# Antibody mutations against a chagasin domain protein

How does an antibody grip a surface where small hydrophobic patches sit among closely spaced acidic and basic side chains? Covering the patches can also strip water from the charges, which then need partners. That was the problem posed by this largely β-stranded site on the proteinase inhibitor I42 chagasin domain-containing protein from Mycobacteriaceae.

Target sequence: MALSLTERDDGRRIDVRVGDTIELRLPENAPAGYRWGVDSLDERLLELTETYGDYPGATGSAGVACFQLRVRAPGESVLRLDYRRSWEGDAGVLTRFSVEIAASSE

Starting antibody Fv: VH: EVQLVQSGAEVKKPGSSVKVSCKASGYTFSLYDIHWVRQAPGQGLEWIGEIDPLDDKTNYNQKFKDRATLTVDKSTSTAYMELSSLRSEDTAVYYCARRIDHPQILGTLGIWGQGTLVTVSS VL: DIQMTQSPSSVSASVGDRVTITCKASQGIDDGLAWYQQKPGKSPKLLIYAANNLQSGVPSRFSDSGSGTDFTLTISSLQPEDFATYFCQQALKIPLTFGGGTKVEIK

Predicted structure:
Amino acid sequence: MALSLTERDDGRRIDVRVGDTIELRLPENAPAGYRWGVDSLDERLLELTETYGDYPGATGSAGVACFQLRVRAPGESVLRLDYRRSWEGDAGVLTRFSVEIAASSE
Amino acid sequence: EVQLVQSGAEVKKPGSSVKVSCKASGYTFSLYDIHWVRQAPGQGLEWIGEIDPLDDKTNYNQKFKDRATLTVDKSTSTAYMELSSLRSEDTAVYYCARRIDHPQILGTLGIWGQGTLVTVSS
Amino acid sequence: DIQMTQSPSSVSASVGDRVTITCKASQGIDDGLAWYQQKPGKSPKLLIYAANNLQSGVPSRFSDSGSGTDFTLTISSLQPEDFATYFCQQALKIPLTFGGGTKVEIK
């Protein structure tokens, strides 16, 4: 099954099955230097298969950061992404996206 | 319902330490940082620091770095703030807080504990 | 550290009045401003986050304007439950810092 997550899903428990795919779409102001990046991902449970940006407007426009994941194994973990300017390090983390992934066998 | 429930009021002597607890419920504890903020009587708000329950990483206001210790117990979903070498000016209400559910800005504190009055007097 | 200067320190007002509270950051904070309401003996309550975003359940009479360094909280028509102390906060960089507060009192 394919699930779609957005920033509105922050803080939720996401029930999935092994073999499911997850598309995570997060608003991103890349021209201002802000990027979403993976902070916590349990590689036993989840495989990050693709990342890309969806920037439909002119240069300097805000867009959407996209993360494609596949559920590999049963278990529970926190999937967390940080939104920051890359040159500011940990002190520059503006916000986070966090969900609890609960994967069951299929 | 998301809640932060703190330990009760304490009266302490100068030079001693206090440890305030903050029990979280209604959400997965490891998802969000716990912040600590204090308010002296009739005064404004002062940020002490934060702790990330996922990896135990802490950030302290430099003013408190040598005296404050933030910890978590993941098994009980409880955060702790310990302040040592207490002085009379440490008399304040101490709050724990968590960011809002919406991923906007980490430092925006949407959920607050009820506060713990710590009185430091001889 | 980013200093937050809030004014006025108090305002005396009547029900129905328009109340304006200002907050100035010592350096640019983009839209990283929050406003809190605090009643005596209670915890702060978030009103506005990321400048101009009303927290769920907050009446529409509360609004924010500004960006960068200069921000204004407006209560368009003061209600009896709005008598409280209000704090601004920059939420962008640690250490998190708060304005000194504005006490809104019954005239």

All structures and binding effects here were computed, not measured. HC and LC mark the antibody's heavy and light chains, each numbered sequentially. Each design was made from, and compared with, the best one so far, called the template.

## HC Leu31 to His

HC Leu31, in CDR-H1, rested against target Gly11, Val78, Ser98 and Val99. Compared with the template, His produced far looser predicted binding.

The variant could not be placed reliably, so its contacts were unknown. A polar, rigid ring probably suited this spot less well than an aliphatic chain. Leu stayed.

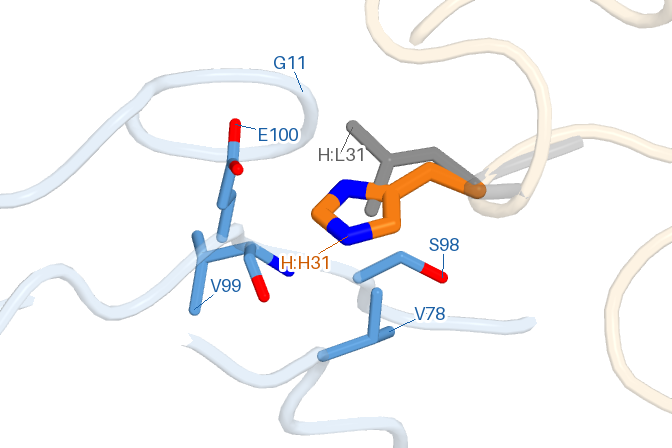
HC Leu31 to His is overlaid on the template's pose, with the old side chain gray, the new one orange, and target residues including Gly11, Val78 and Ser98 blue. Dashes in these pictures mark polar contacts in a single prediction; the text counts only contacts that most of the models share.

## HC Thr28 to Ile

HC Thr28, also in CDR-H1, hydrogen-bonded to target Glu100. The computed effect of Ile on binding was favorable.

Ile lay against target Arg12, Arg13 and Glu100. Charged side chains have nonpolar stems, and covering these may have outweighed the missing hydrogen bond. Elsewhere, HC His102 gained contact with target Arg8, while HC Tyr32 and HC Arg99 lost hydrogen bonds to target Asp10 and the target Arg96 backbone, respectively. This design became the template.

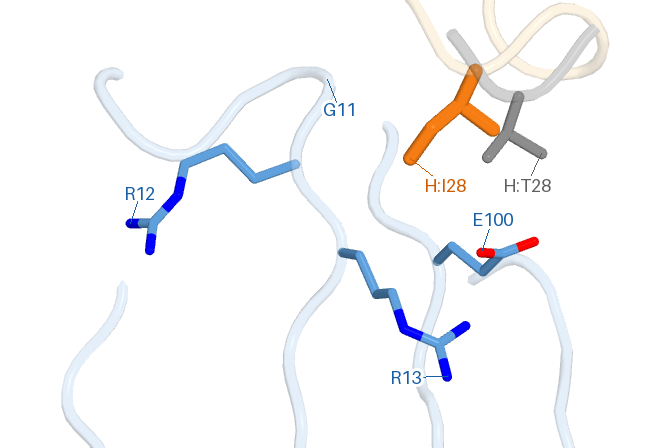
HC Thr28 to Ile is shown with target Arg12, Arg13 and Glu100.

## HC His102 to Trp

In CDR-H3, HC His102 leaned on target Arg8. The Trp variant was predicted to bind more tightly than the template.

Trp contacted target Glu7, Asp10, Pro27 and Trp36. Its larger ring likely helped by reaching the nonpolar surfaces of that proline and tryptophan. The mutation was carried forward.

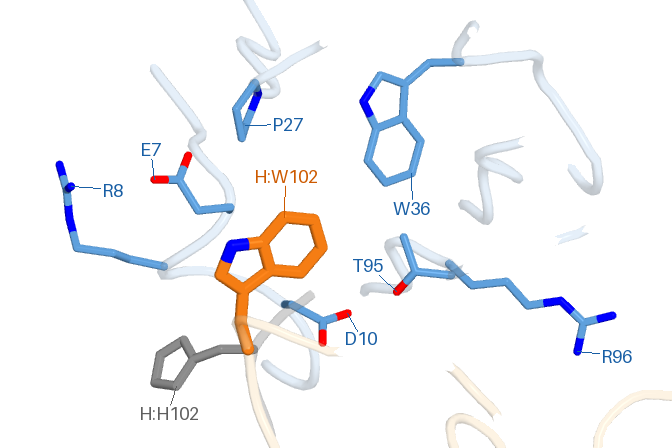
HC His102 to Trp is shown with target Glu7, Arg8, Asp10, Pro27 and Trp36.

## HC Trp102 to Thr

HC Trp102 now covered target Glu7, Asp10, Pro27 and Trp36. With Thr, modelled binding strength seemed lower than the template's.

Thr made no lasting target contact, presumably because it was too short to reach the patch. Trp was retained.

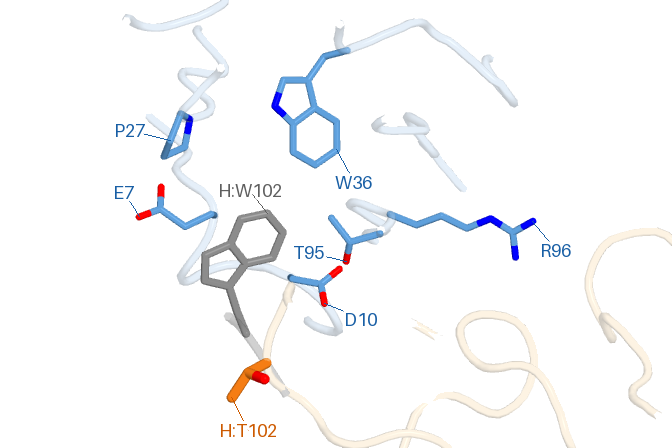
HC Trp102 to Thr appears beside target Glu7, Asp10, Pro27 and Trp36.

## HC Ile28 to Ser

HC Ile28 sat against target Arg12, Arg13 and Glu100. Following mutation to Ser, the complex showed greatly impaired predicted binding.

Ser touched and hydrogen-bonded to target Glu100, which HC Leu31 now also contacted, but it lost both arginines. Since Thr had also trailed Ile, nonpolar coverage seemed more valuable here than a hydroxyl. Ile stayed.

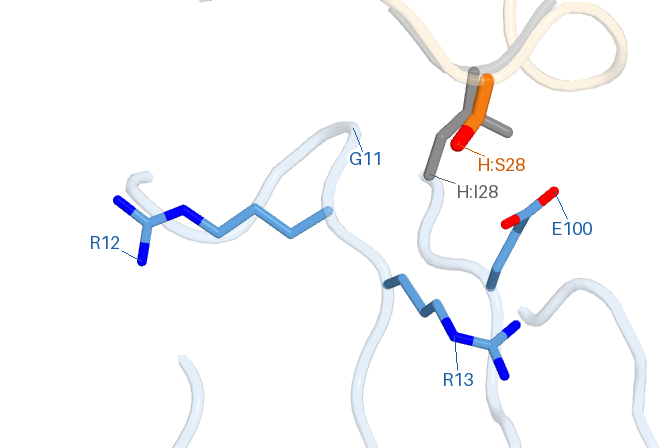
HC Ile28 to Ser appears beside target Arg12, Arg13 and Glu100.

## HC Trp102 to Glu

The patch under HC Trp102 included two target acids, Glu7 and Asp10. Substituting Glu produced looser computed binding than the template.

Glu found no steady partner. Charge repulsion may have contributed, but neutral Thr had also fallen short, making loss of the ring the simpler explanation. The template was unchanged.

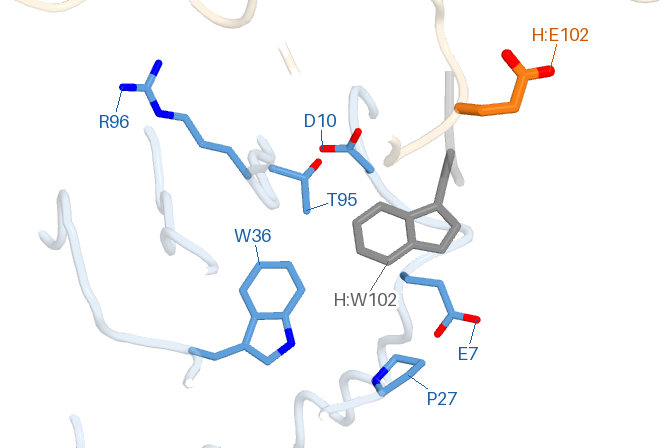
HC Trp102 to Glu is drawn with target Glu7, Asp10, Pro27 and Trp36.

## HC Leu106 to Ser

HC Leu106, in CDR-H3, lay along target Val93, Leu94, Thr95 and Arg96, with a backbone-to-backbone hydrogen bond to Leu94. The predicted effect of Ser was unfavorable.

Ser kept that bond and added another to the target Leu94 backbone, while HC Leu54 gained contact with target Arg80. These apparently could not repay the lost side-chain packing. Leu was kept.

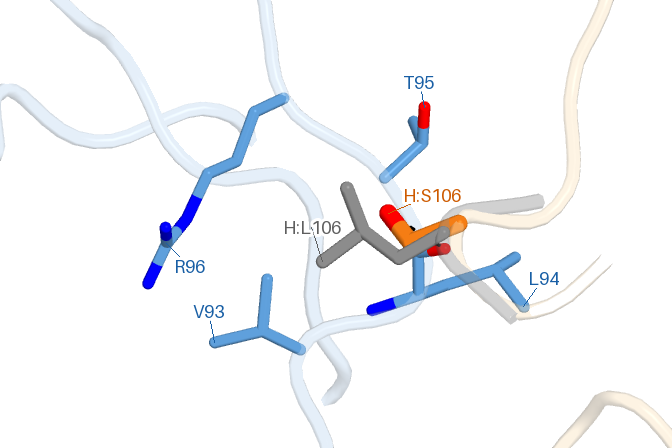
HC Leu106 to Ser is drawn with target Val93, Leu94, Thr95 and Arg96.

## HC Leu54 to Val

In the template, HC Leu54 of CDR-H2 touched target Val78. The Val variant was expected to bind less tightly.

Val contacted both target Val78 and Arg80, so its own contacts did not explain the decline. One possible cost was that HC Asp52 now lay near the similarly charged target Asp39. Leu remained.

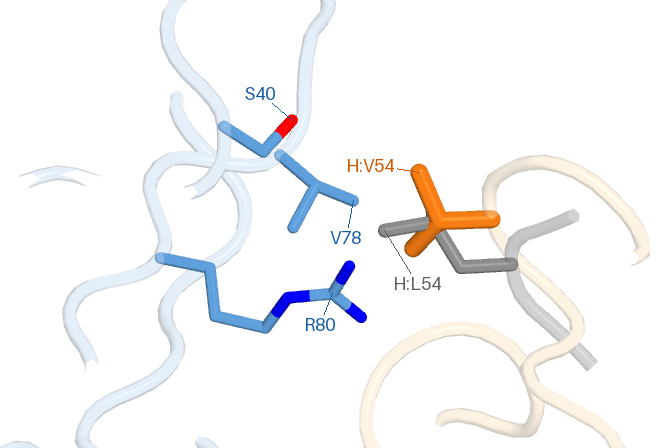
HC Leu54 to Val is shown with target Ser40, Val78 and Arg80.

## HC Trp102 to Ser

The ring of HC Trp102 spanned target Glu7, Asp10, Pro27 and Trp36. Predicted binding strength with Ser was lower than the template's.

Ser only grazed target Asp10. A new salt bridge between LC Lys93 and target Glu88 seemingly did not compensate for the uncovered patch, and Trp stayed.

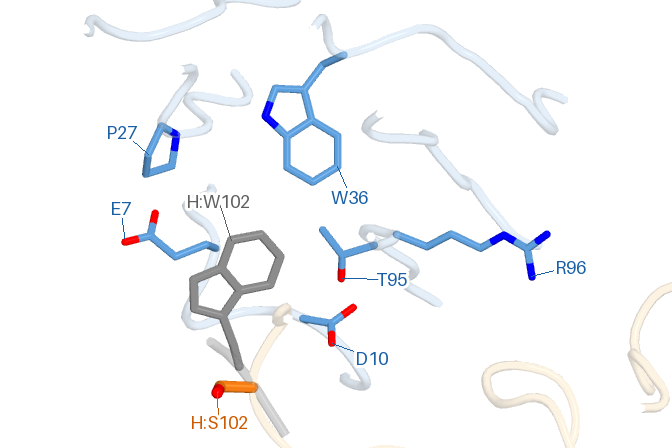
HC Trp102 to Ser is shown with target Glu7, Asp10, Pro27 and Trp36.

## HC Asp52 to Lys

HC Asp52, in CDR-H2, formed a salt bridge with target Arg80. After mutation to Lys, the modelled complex showed impaired binding.

Lys lost that bridge and brought positive charge near target Arg96, both plausible penalties. HC Asp33 picked up a salt bridge to target Arg80, and HC Leu54 touched that arginine too, but the mutation was dropped.

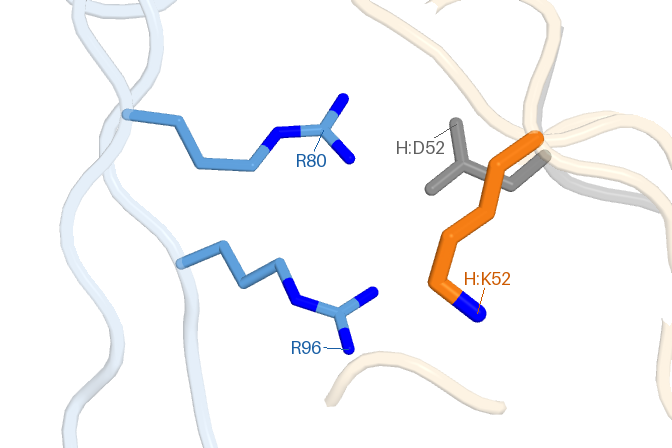
HC Asp52 to Lys appears with target Arg80 and Arg96.

## HC Trp102 to Ser and HC Thr108 to Val

Within CDR-H3, HC Trp102 covered the patch around target Pro27 and Trp36, whereas HC Thr108 had no consistent target contact. Together, Ser and Val produced looser predicted binding than the template.

Ser touched only target Asp10, and Val found no steady partner. Ser alone had already been unfavorable, so the missing ring probably explained the result. Neither mutation was kept.

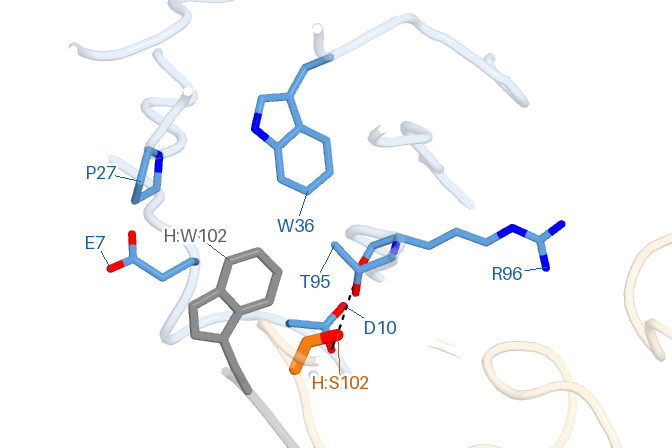
HC Trp102 to Ser is drawn beside target Glu7, Asp10, Pro27 and Trp36.

## LC Asp30 to Arg

LC Asp30, in CDR-L1, made a salt bridge with target Arg85. The computed effect of Arg was roughly neutral.

Arg sat near the like charge of target Arg85 but hydrogen-bonded to target Tyr34. HC Leu31 also gained a backbone hydrogen bond to target Ser98, and HC Trp102 reached target Phe97. Gains and losses may have cancelled. The template kept Asp.

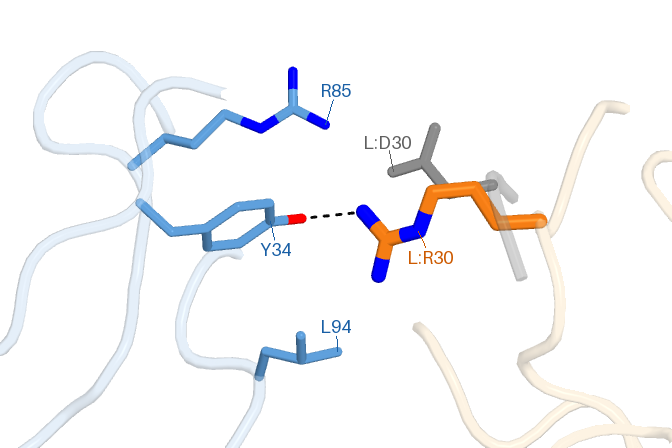
LC Asp30 to Arg is shown with target Tyr34, Arg85 and Leu94.

## HC Ser30 to Arg and HC Asp55 to Lys

HC Ser30 in CDR-H1 only brushed target Val78, as HC Asp55 in CDR-H2 did target Arg80. The variant with Arg and Lys was predicted to bind more tightly than the template.

Arg lay against target Val78 and Glu100, forming a salt bridge with the latter. Lys made a salt bridge to target Asp39 and hydrogen-bonded to its backbone, although it was also near the positive target Arg80. HC Leu31 gained a backbone hydrogen bond to target Ser98, and HC Leu54 contacted target Arg80.

Pairing with the two acids likely helped, but neither mutation was tried alone, so their contributions could not be separated. Both entered the template.

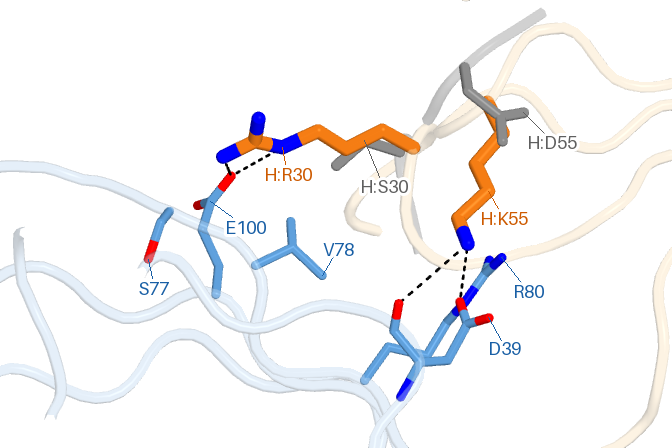
HC Ser30 to Arg and HC Asp55 to Lys are shown with target Asp39, Val78, Arg80 and Glu100.

## HC Leu54 to Trp

HC Leu54 now rested on target Val78 and Arg80. With Trp, computed binding strength seemed about level with the template's.

Trp retained target Val78 and exchanged the arginine contact for a hydrogen bond to target Ser40. The position apparently tolerated added bulk better than shortening to Val. Leu stayed.

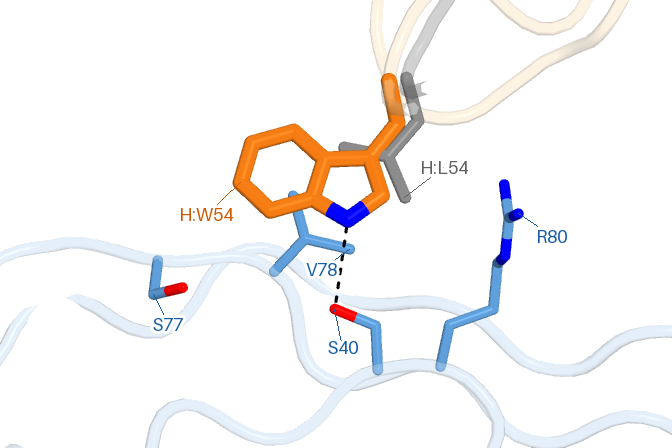
HC Leu54 to Trp appears with target Ser40, Val78 and Arg80.

## HC Leu31 to Ile

HC Leu31 contacted target Gly11, Val78, Ser98 and Val99, and its backbone hydrogen-bonded to that serine. Following mutation to Ile, the complex showed impaired predicted binding.

Ile lost target Val99 and the hydrogen bond but kept the other contacts. Branching closer to the backbone probably spoiled the fit, suggesting that shape mattered as well as hydrophobicity. Leu was retained.

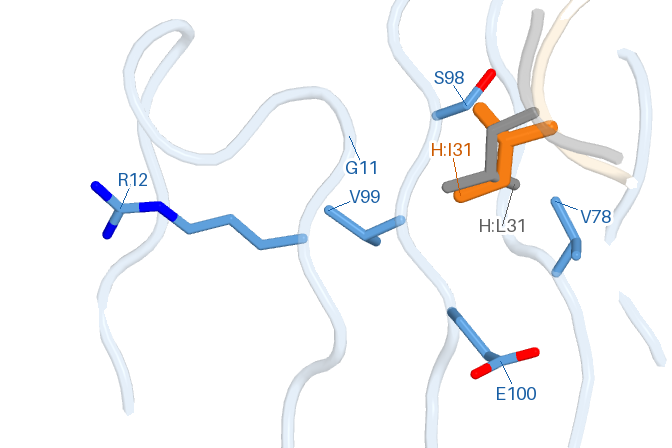
HC Leu31 to Ile is drawn with target Gly11, Val78, Ser98 and Val99.

## The resulting antibody and the target's preferences

The best design combined HC Thr28 to Ile, HC Ser30 to Arg, HC Asp55 to Lys and HC His102 to Trp. Its predicted binding was far better than the start's, and its interface was modelled with confidence.

Final sequence: VH: EVQLVQSGAEVKKPGSSVKVSCKASGYIFRLYDIHWVRQAPGQGLEWIGEIDPLKDKTNYNQKFKDRATLTVDKSTSTAYMELSSLRSEDTAVYYCARRIDWPQILGTLGIWGQGTLVTVSS VL: DIQMTQSPSSVSASVGDRVTITCKASQGIDDGLAWYQQKPGKSPKLLIYAANNLQSGVPSRFSDSGSGTDFTLTISSLQPEDFATYFCQQALKIPLTFGGGTKVEIK

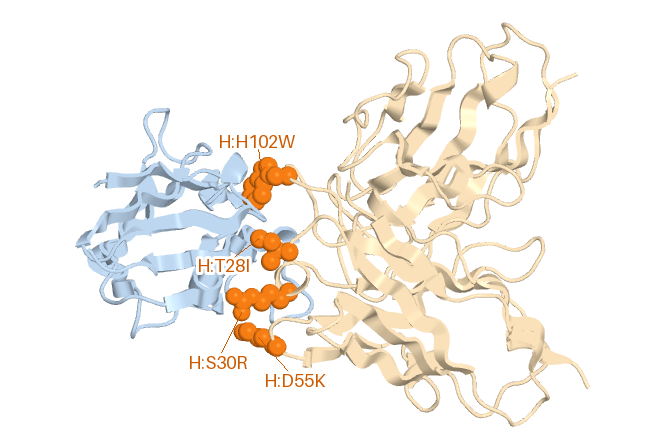
The whole complex is shown with the target pale blue, the antibody pale orange, and side chains that differ from the start as orange spheres.

The predictions favored well-fitted nonpolar side chains: HC Ile28 against target Arg12 and Arg13, HC Leu31 by target Val78 and Val99, HC Trp102 over target Pro27 and Trp36, and HC Leu106 along target Val93 and Arg96. HC position 54 accepted Leu or Trp.

They also favored complementary charges, with HC Asp52 facing target Arg80 and, taken as a pair, HC Arg30 and HC Lys55 facing target Glu100 and Asp39. Charge reversal at LC position 30 made little difference. The choices to avoid were small polar residues at HC positions 28, 102 and 106, Glu at HC 102, Lys at HC 52, Val at HC 54, and Ile or especially His at HC 31.